The target is a PilZ domain-containing protein from Idiomarinaceae, a family of marine bacteria. Its binding site is made mostly of strands and loops, where hydrophobic side chains lie among polar and acidic ones. The starting design, a helical minibinder of 83 residues, meets this site mainly with helices 1 and 4.

Target sequence: MLESNDNRNFMRMSINADAKVTFHKSGETQSFNAVCLDLSAEGLSLKVPVELEKGQQLTAEVVSAGGVPSLKATAEVVHSQRLEDNSGDYILGCRIISMD

Starting binder: NATKDFKRLIKKAQKKGPITSKELLKIIRKVLKNNPEISKKEQREVLREIKKEAKKQSPDDSLGIYIIFVMFLYRLEKKKKNQ

Backbone model:
């Protein structure tokens, strides 16, 4: 109900889908499990256990319950916000560069 | 445009609670109707894929349908940019 999730009401129970995030930094490819909170043709929001900086490119694979269909997107982080719930998690807002 | 229509209708429906597959299908049909630049062939093809997915899922699980339509909208936007 406040702006912090839209930051406001955009934890709005949109999809809460399992996602796998892969990114390349410092010559290395790293990956982790995440939750996709919101998804559109233009962007996605991810709850992640790792802080990624604005401008970082990543690949996210968002998966339905049966494993198919899945959505694989290349995206760029446009903002990051640490959750204040002591989880150590972050909310990433990403713009979509391409989908497979 | 169709992406904006979809976002608007989804956000409106989410205020009432979680969106069922039936409600999502209604939203998708409305977006297709409101955006006639989407050809009838394209509409039939995406609706066929969505109906196939709907038969696989429980009535309360709309994620697969959502993914299919988001990918469809992305492909439409990509076609506009390449023209």
């Amino acid at each position: 109900m406040l702006e912090s999730n839209d930051n406001r009401n955009f934890m709005r129970m949109s999809i809460n889908a399992d996602a796998k995030v892969t990114f390349h930094k410092s010559g290395e490819t790293q990956s982790f499990n995440a939750v996709c909170l919101d998804l559109s043709a233009e962007g996605l929001s991810l709850k992640v256990p790792v802080e990624l900086e604005k401008g970082q490119q990543l690949t996210a694979e968002v998966v339905s319950a049966g494993g198919v269909p899945s959505l694989k997107a290349t995206a760029e982080v446009v903002h990051s916000q640490r959750l204040e719930d002591n989880s150590g998690d972050y909310i990433l807002g990403c713009r979509i560069i391409s989908m497979d | 445009n169709a992406t904006k229509d979809f976002k608007r209708l989804i956000k409106k429906a989410q205020k009432k609670g979680p969106i069922t597959s039936k409600e999502l299908l209604k939203i998708i049909r409305k977006v297709l109707k409101n955006n006639p630049e989407i050809s009838k062939k394209e509409q039939r093809e995406v609706l066929r894929e969505i109906k196939k997915e709907a038969k696989k899922q429980s009535p309360d699980d709309s994620l697969g349908i959502y993914i299919i339509f988001v990918m469809f909208l992305y492909r439409l936007e990509k076609k506009k940019k390449n023209q």

All structures and effects described here come from a structural model and, however plausible, remain unverified predictions. Each variant is built on and compared with the reference, the best design so far. Substitutions always refer to the binder.

Introducing V70S is predicted to lower affinity sharply. In the reference, binder Val70 on helix 4 packs against target Leu39 and Ser40. With serine, the model cannot place the binder reliably, so the new contacts are unknown. A small polar side chain probably makes a poor replacement for valine's greasy surface beside a leucine.

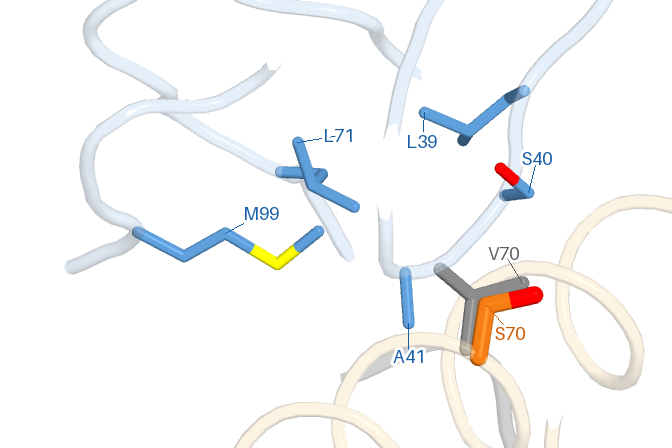
V70S, overlaid on the earlier design's pose near target Leu39 and Ser40, with the old side chain gray, the new one orange and target residues blue. Here and below, any dashes link polar atoms that lie close in one sampled model; only those that persist from model to model count as bonds in the text.

Our model estimates that Y74W greatly diminishes binding. Binder Tyr74, one turn further along helix 4, rests against target Ala41, Ser98 and Met99 and hydrogen-bonds to the Met99 backbone. The tryptophan variant yields no dependable complex. Its larger double ring may not fit, and it lacks tyrosine's hydroxyl.

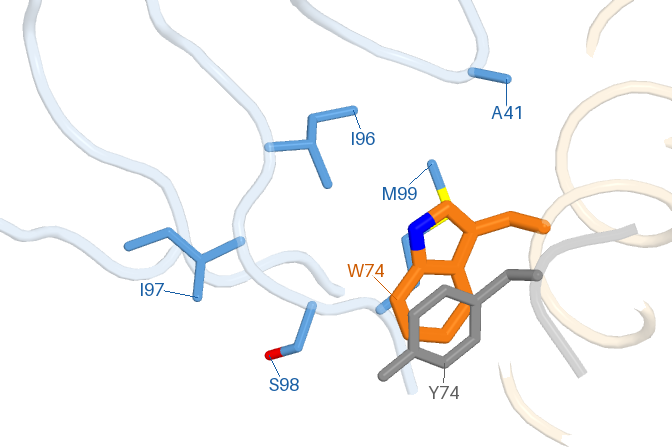
Y74W beside target Ala41, Ser98 and Met99.

The short version for T3V/M71K: likely much better binding. On helix 1, binder Thr3 touched target Glu42, and Val3 touches Ala41 as well. On helix 4, binder Met71 packed against target Leu71; Lys71 keeps that contact, reaches target Met99 and hydrogen-bonds to the backbone of target Ser70. Lysine can do both jobs because its hydrocarbon stem ends in a polar amine.

Elsewhere, binder Val70 gains target Leu71, binder Gln14 shifts from target Ser14 to Met13, and binder Leu63 leaves target Ile15. Neither substitution is tested alone, so the credit belongs to the pair, and this variant becomes the reference.

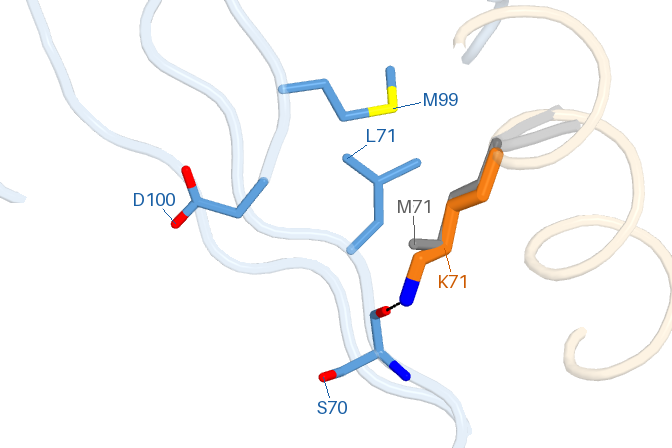
M71K beside target Ser70, Leu71 and Met99.

With L73V/Y74L, predicted affinity falls steeply. Binder Leu73 only grazes target Ala41, whereas binder Tyr74 packs against target Ser98 and Met99 and makes its backbone hydrogen bond. No trustworthy arrangement emerges for the variant. Losing the tyrosine's ring and hydroxyl is a plausible cause, but this comparison cannot separate the two substitutions.

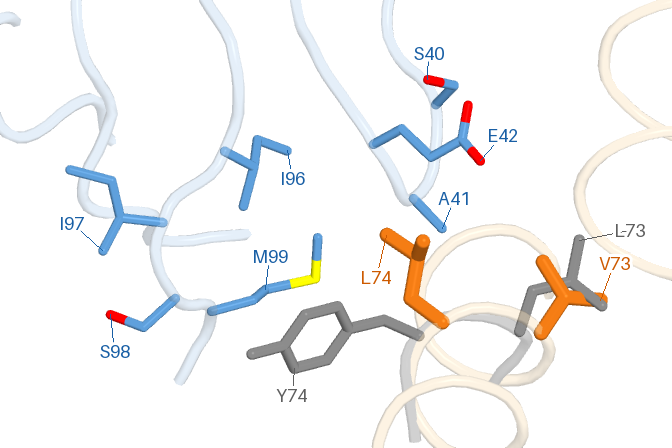
L73V/Y74L, overlaid on the earlier design's pose near target Ala41, Ser98 and Met99.

The model estimates that E53K weakens binding. Binder Glu53, on helix 3, leans on target Pro69. Lysine keeps this contact and adds a hydrogen bond to the backbone of target Val68, while binder Val70 loses touch with target Leu71. The lost packing or the reversed charge may outweigh the new bond; an extra hydrogen bond is no guarantee of improvement.

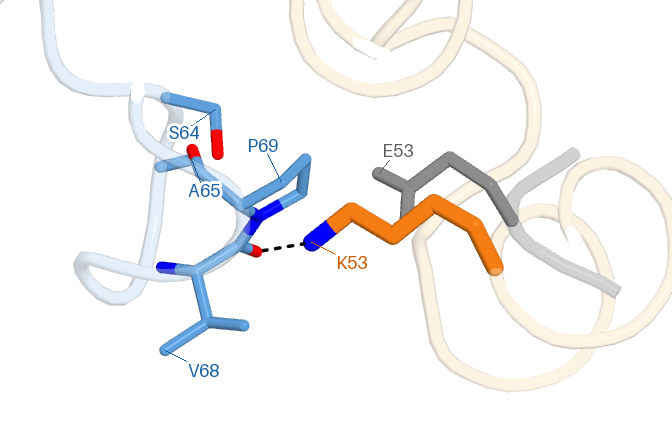
E53K beside target Val68 and Pro69.

For K71R, the likely result is worse binding. Arginine retains the positive charge, the hydrogen bond to the target Ser70 backbone and the contact with target Met99. However, it no longer packs against target Leu71, although binder Leu63 regains target Ile15. Arginine's broad, flat tip may make it harder to lay the stem against the leucine.

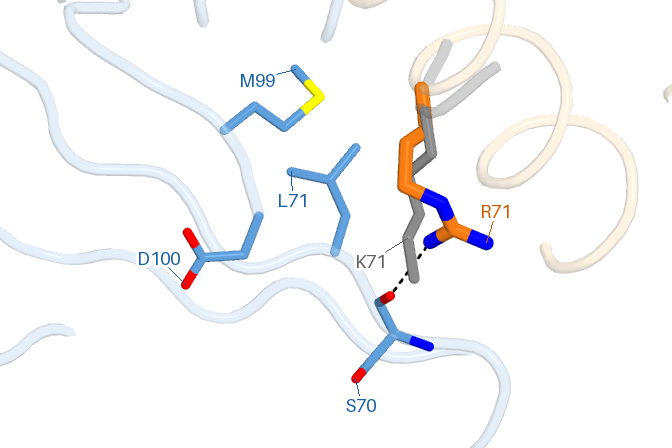
K71R beside target Ser70, Leu71 and Met99.

Introducing Y74F lowers the computed affinity. Phenylalanine still packs against target Ser98 and Met99 and also reaches Ala41 and Ile96, while binder Leu63 picks up target Ile15. What disappears is the hydrogen bond to the target Met99 backbone. Since the two side chains differ only by a hydroxyl, that bond appears to be worth more than the added packing.

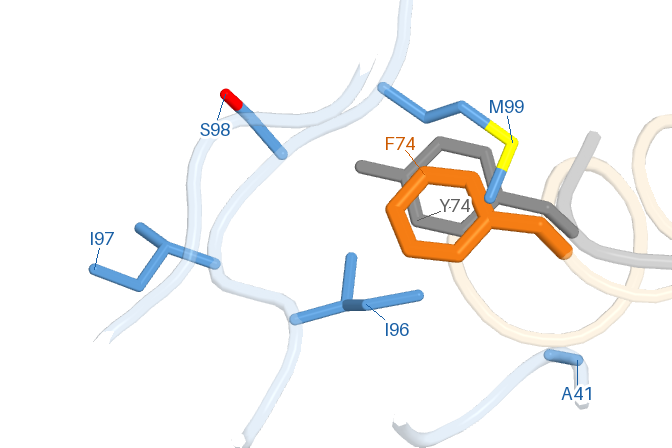
Y74F beside target Ala41, Ile96, Ser98 and Met99.

Our model estimates that L73V on its own reduces binding. Both leucine and valine merely brush target Ala41, so the local contacts do not explain the result. Further away, binder Gln14 loses its packing and backbone hydrogen bond with target Met13, and binder Leu63 gains target Ile15. Valine is less at home in a helix and may shift the binder. The predicted loss is milder than for L73V/Y74L, suggesting that Y74L added to the damage there.

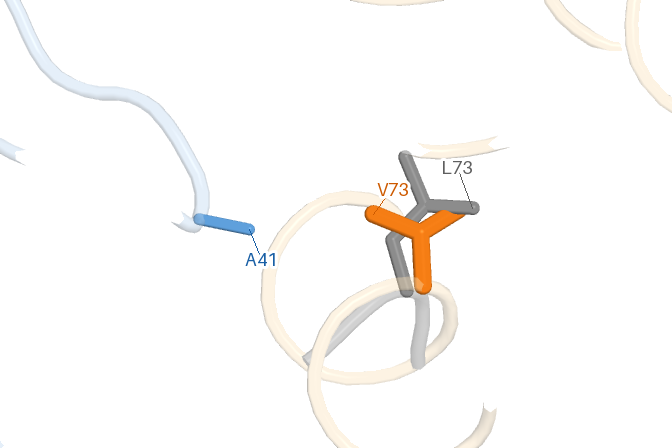
L73V beside target Ala41.

In short, Q14Y likely improves binding. Binder Gln14, on helix 1, packed against target Met13 and hydrogen-bonded to its backbone. Tyrosine gives up that bond but spreads across target Met13, Ser14 and Ile15. This partly hydrophobic stretch seems to reward a broad ring more than a polar link. The variant is the new reference.

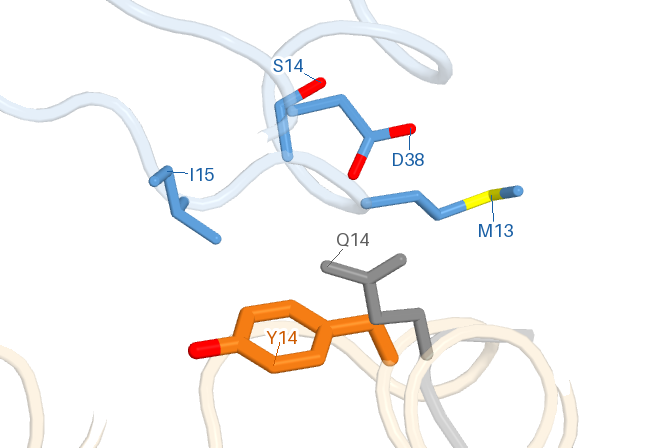
Q14Y beside target Met13, Ser14 and Ile15.

Introducing Y74Q is expected to lower affinity. Glutamine touches target Ala41 and Met99, but loses tyrosine's contact with Ser98 and its hydrogen bond to the Met99 backbone. Being able to donate a hydrogen bond is apparently not enough: the tyrosine ring probably holds its donor at the required distance and angle.

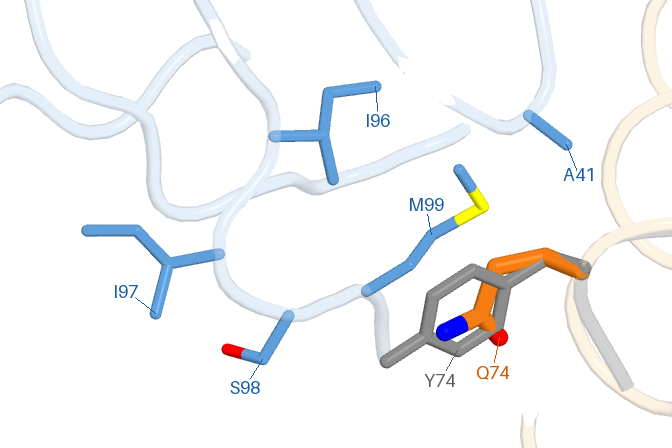
Y74Q beside target Ala41, Ser98 and Met99.

The model estimates that K7L leaves binding about the same. Binder Lys7, on helix 1, packs against target Ser40 and forms a salt bridge with target Glu42. Leucine loses the bridge and makes only glancing contact with Ser40. The bridge therefore seems to contribute little, as is common for ion pairs near water. The reference keeps its lysine.

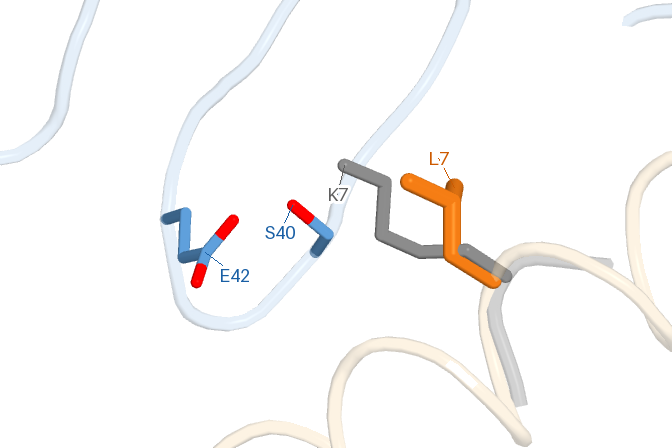
K7L beside target Ser40 and Glu42.

The short version for K15P/Y74L: likely far worse binding. Binder Lys15 lies at the fringe, just within reach of target Met13, while binder Tyr74 holds target Ser98 and Met99. The model finds no convincing placement for the variant. Proline can disrupt helix 1, and leucine cannot reproduce the tyrosine's hydrogen bond, so either or both could be responsible.

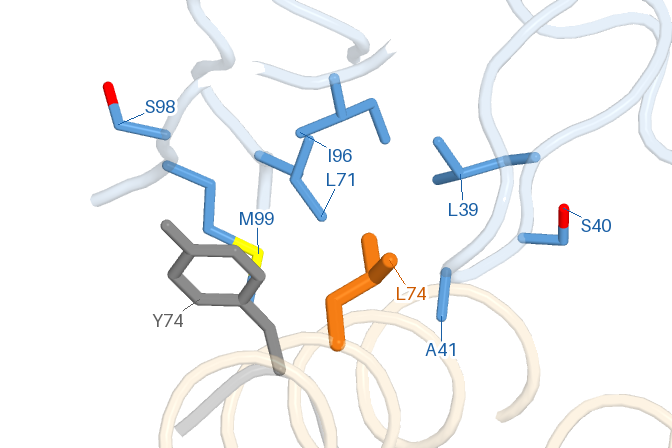
Y74L beside target Ala41, Ser98 and Met99.

Introducing K7H raises the predicted affinity. Histidine keeps lysine's contact with target Ser40 and trades the Glu42 salt bridge for packing and a hydrogen bond with target Asp38. Neighboring residues join in: binder Lys4 now pairs with target Glu42, and binder Lys11 packs against target Asp38. Unlike leucine, the compact polar ring can bond to the aspartate, and the gain may come from helix 1 engaging both acidic residues. This variant becomes the reference.

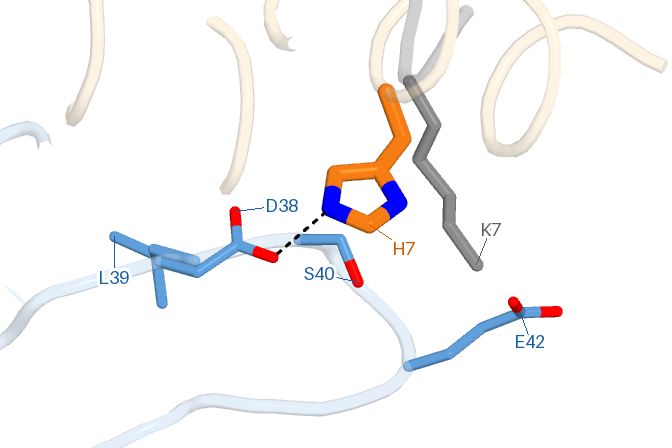
K7H beside target Asp38, Ser40 and Glu42.

Our model estimates that Y14V diminishes binding. Valine reaches only target Met13, giving up tyrosine's contacts with Ser14 and Ile15. Other contacts lapse too: binder Lys11 with target Asp38, binder Lys15 with target Met13, and binder Ile67 with target Ser64. Hydrophobic character alone seems insufficient here without the size to span the patch.

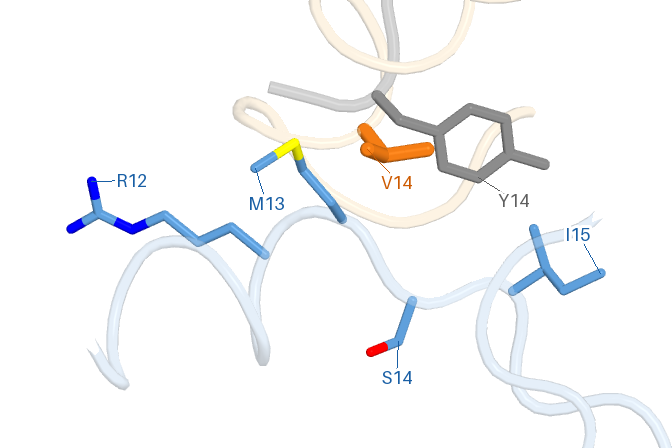
Y14V beside target Met13, Ser14 and Ile15.

For K4R/Y14R, the prediction is weaker binding. Binder Arg4 preserves the salt bridge to target Glu42, while binder Arg14 reaches target Met13 and Ile15 but misses Ser14. Binder Lys11, Ile67 and Val70 also lose contact with target Asp38, Ser64 and Leu39, respectively. Replacing the ring with a flexible, charged chain is a reasonable suspect, though a cost from K4R cannot be excluded.

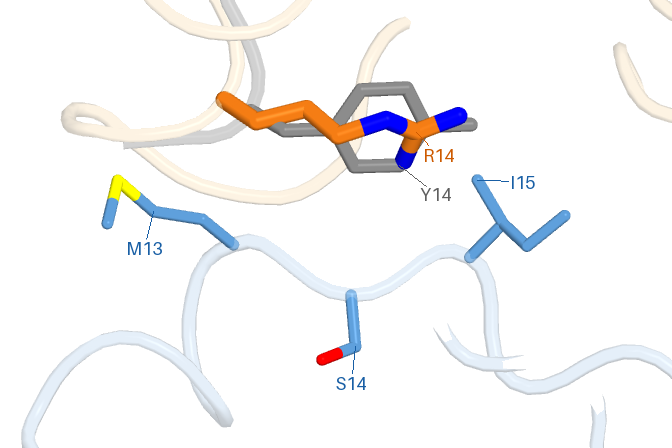
Y14R beside target Met13, Ser14 and Ile15.

Introducing I67A is predicted to reduce affinity. Binder Ile67, on helix 4, nestles among target Val62, Val63, Ser64, Pro69, Ser70 and Leu71, of which alanine reaches only Ser70 and Leu71. Binder Glu53 and Ile68 also lose target Pro69. Binder Leu63, Val70 and Tyr74 gain contacts with target Val62, Met99 and Ile96, respectively, but these apparently cannot make up for the missing hydrophobic bulk.

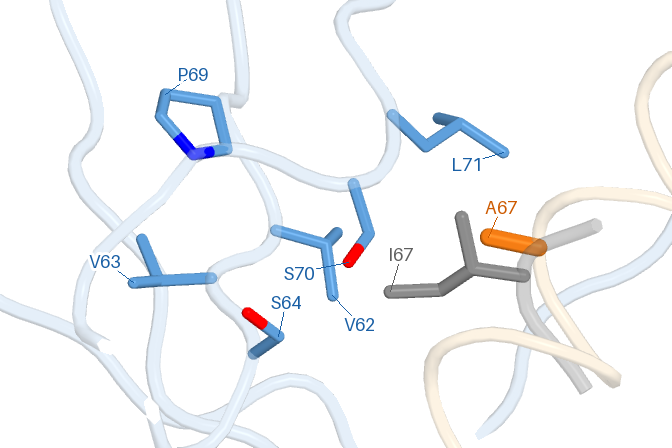
I67A beside target Val62, Val63, Ser64, Pro69, Ser70 and Leu71.

The best design overall carries T3V/K7H/Q14Y/M71K. Its predicted binding is far better than that of the starting design, and the model is confident about its interface.

Final binder: NAVKDFHRLIKKAYKKGPITSKELLKIIRKVLKNNPEISKKEQREVLREIKKEAKKQSPDDSLGIYIIFVKFLYRLEKKKKNQ

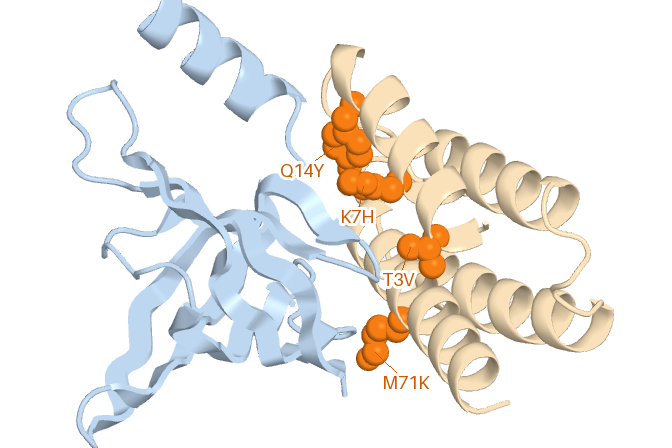
The final complex, with the target pale blue, the binder pale orange and the side chains that differ from the start as orange spheres.

For this target, the predictions favor a hydrophobic core on helix 4 with well-placed bonds to the target backbone. Binder position 67 wants a bulky nonpolar residue such as isoleucine, and position 70 a nonpolar one such as valine against target Leu39. Position 74 prefers tyrosine, bonded to target Met99, over every alternative tried. Lysine suits position 71 better than arginine, although its advantage over methionine was seen only alongside Val3. Binder Leu63, Tyr66 and Ile68 also line the interface but were not varied.

On helix 1, the predictions favor a broad aromatic ring at position 14 over target Met13 to Ile15, and histidine at position 7 facing target Asp38, with binder Lys4 and Lys11 pairing with target Glu42 and Asp38. They argue against shrinking binder positions 14, 67, 70 or 73, enlarging Tyr74 or removing its hydroxyl, and reversing the charge of Glu53.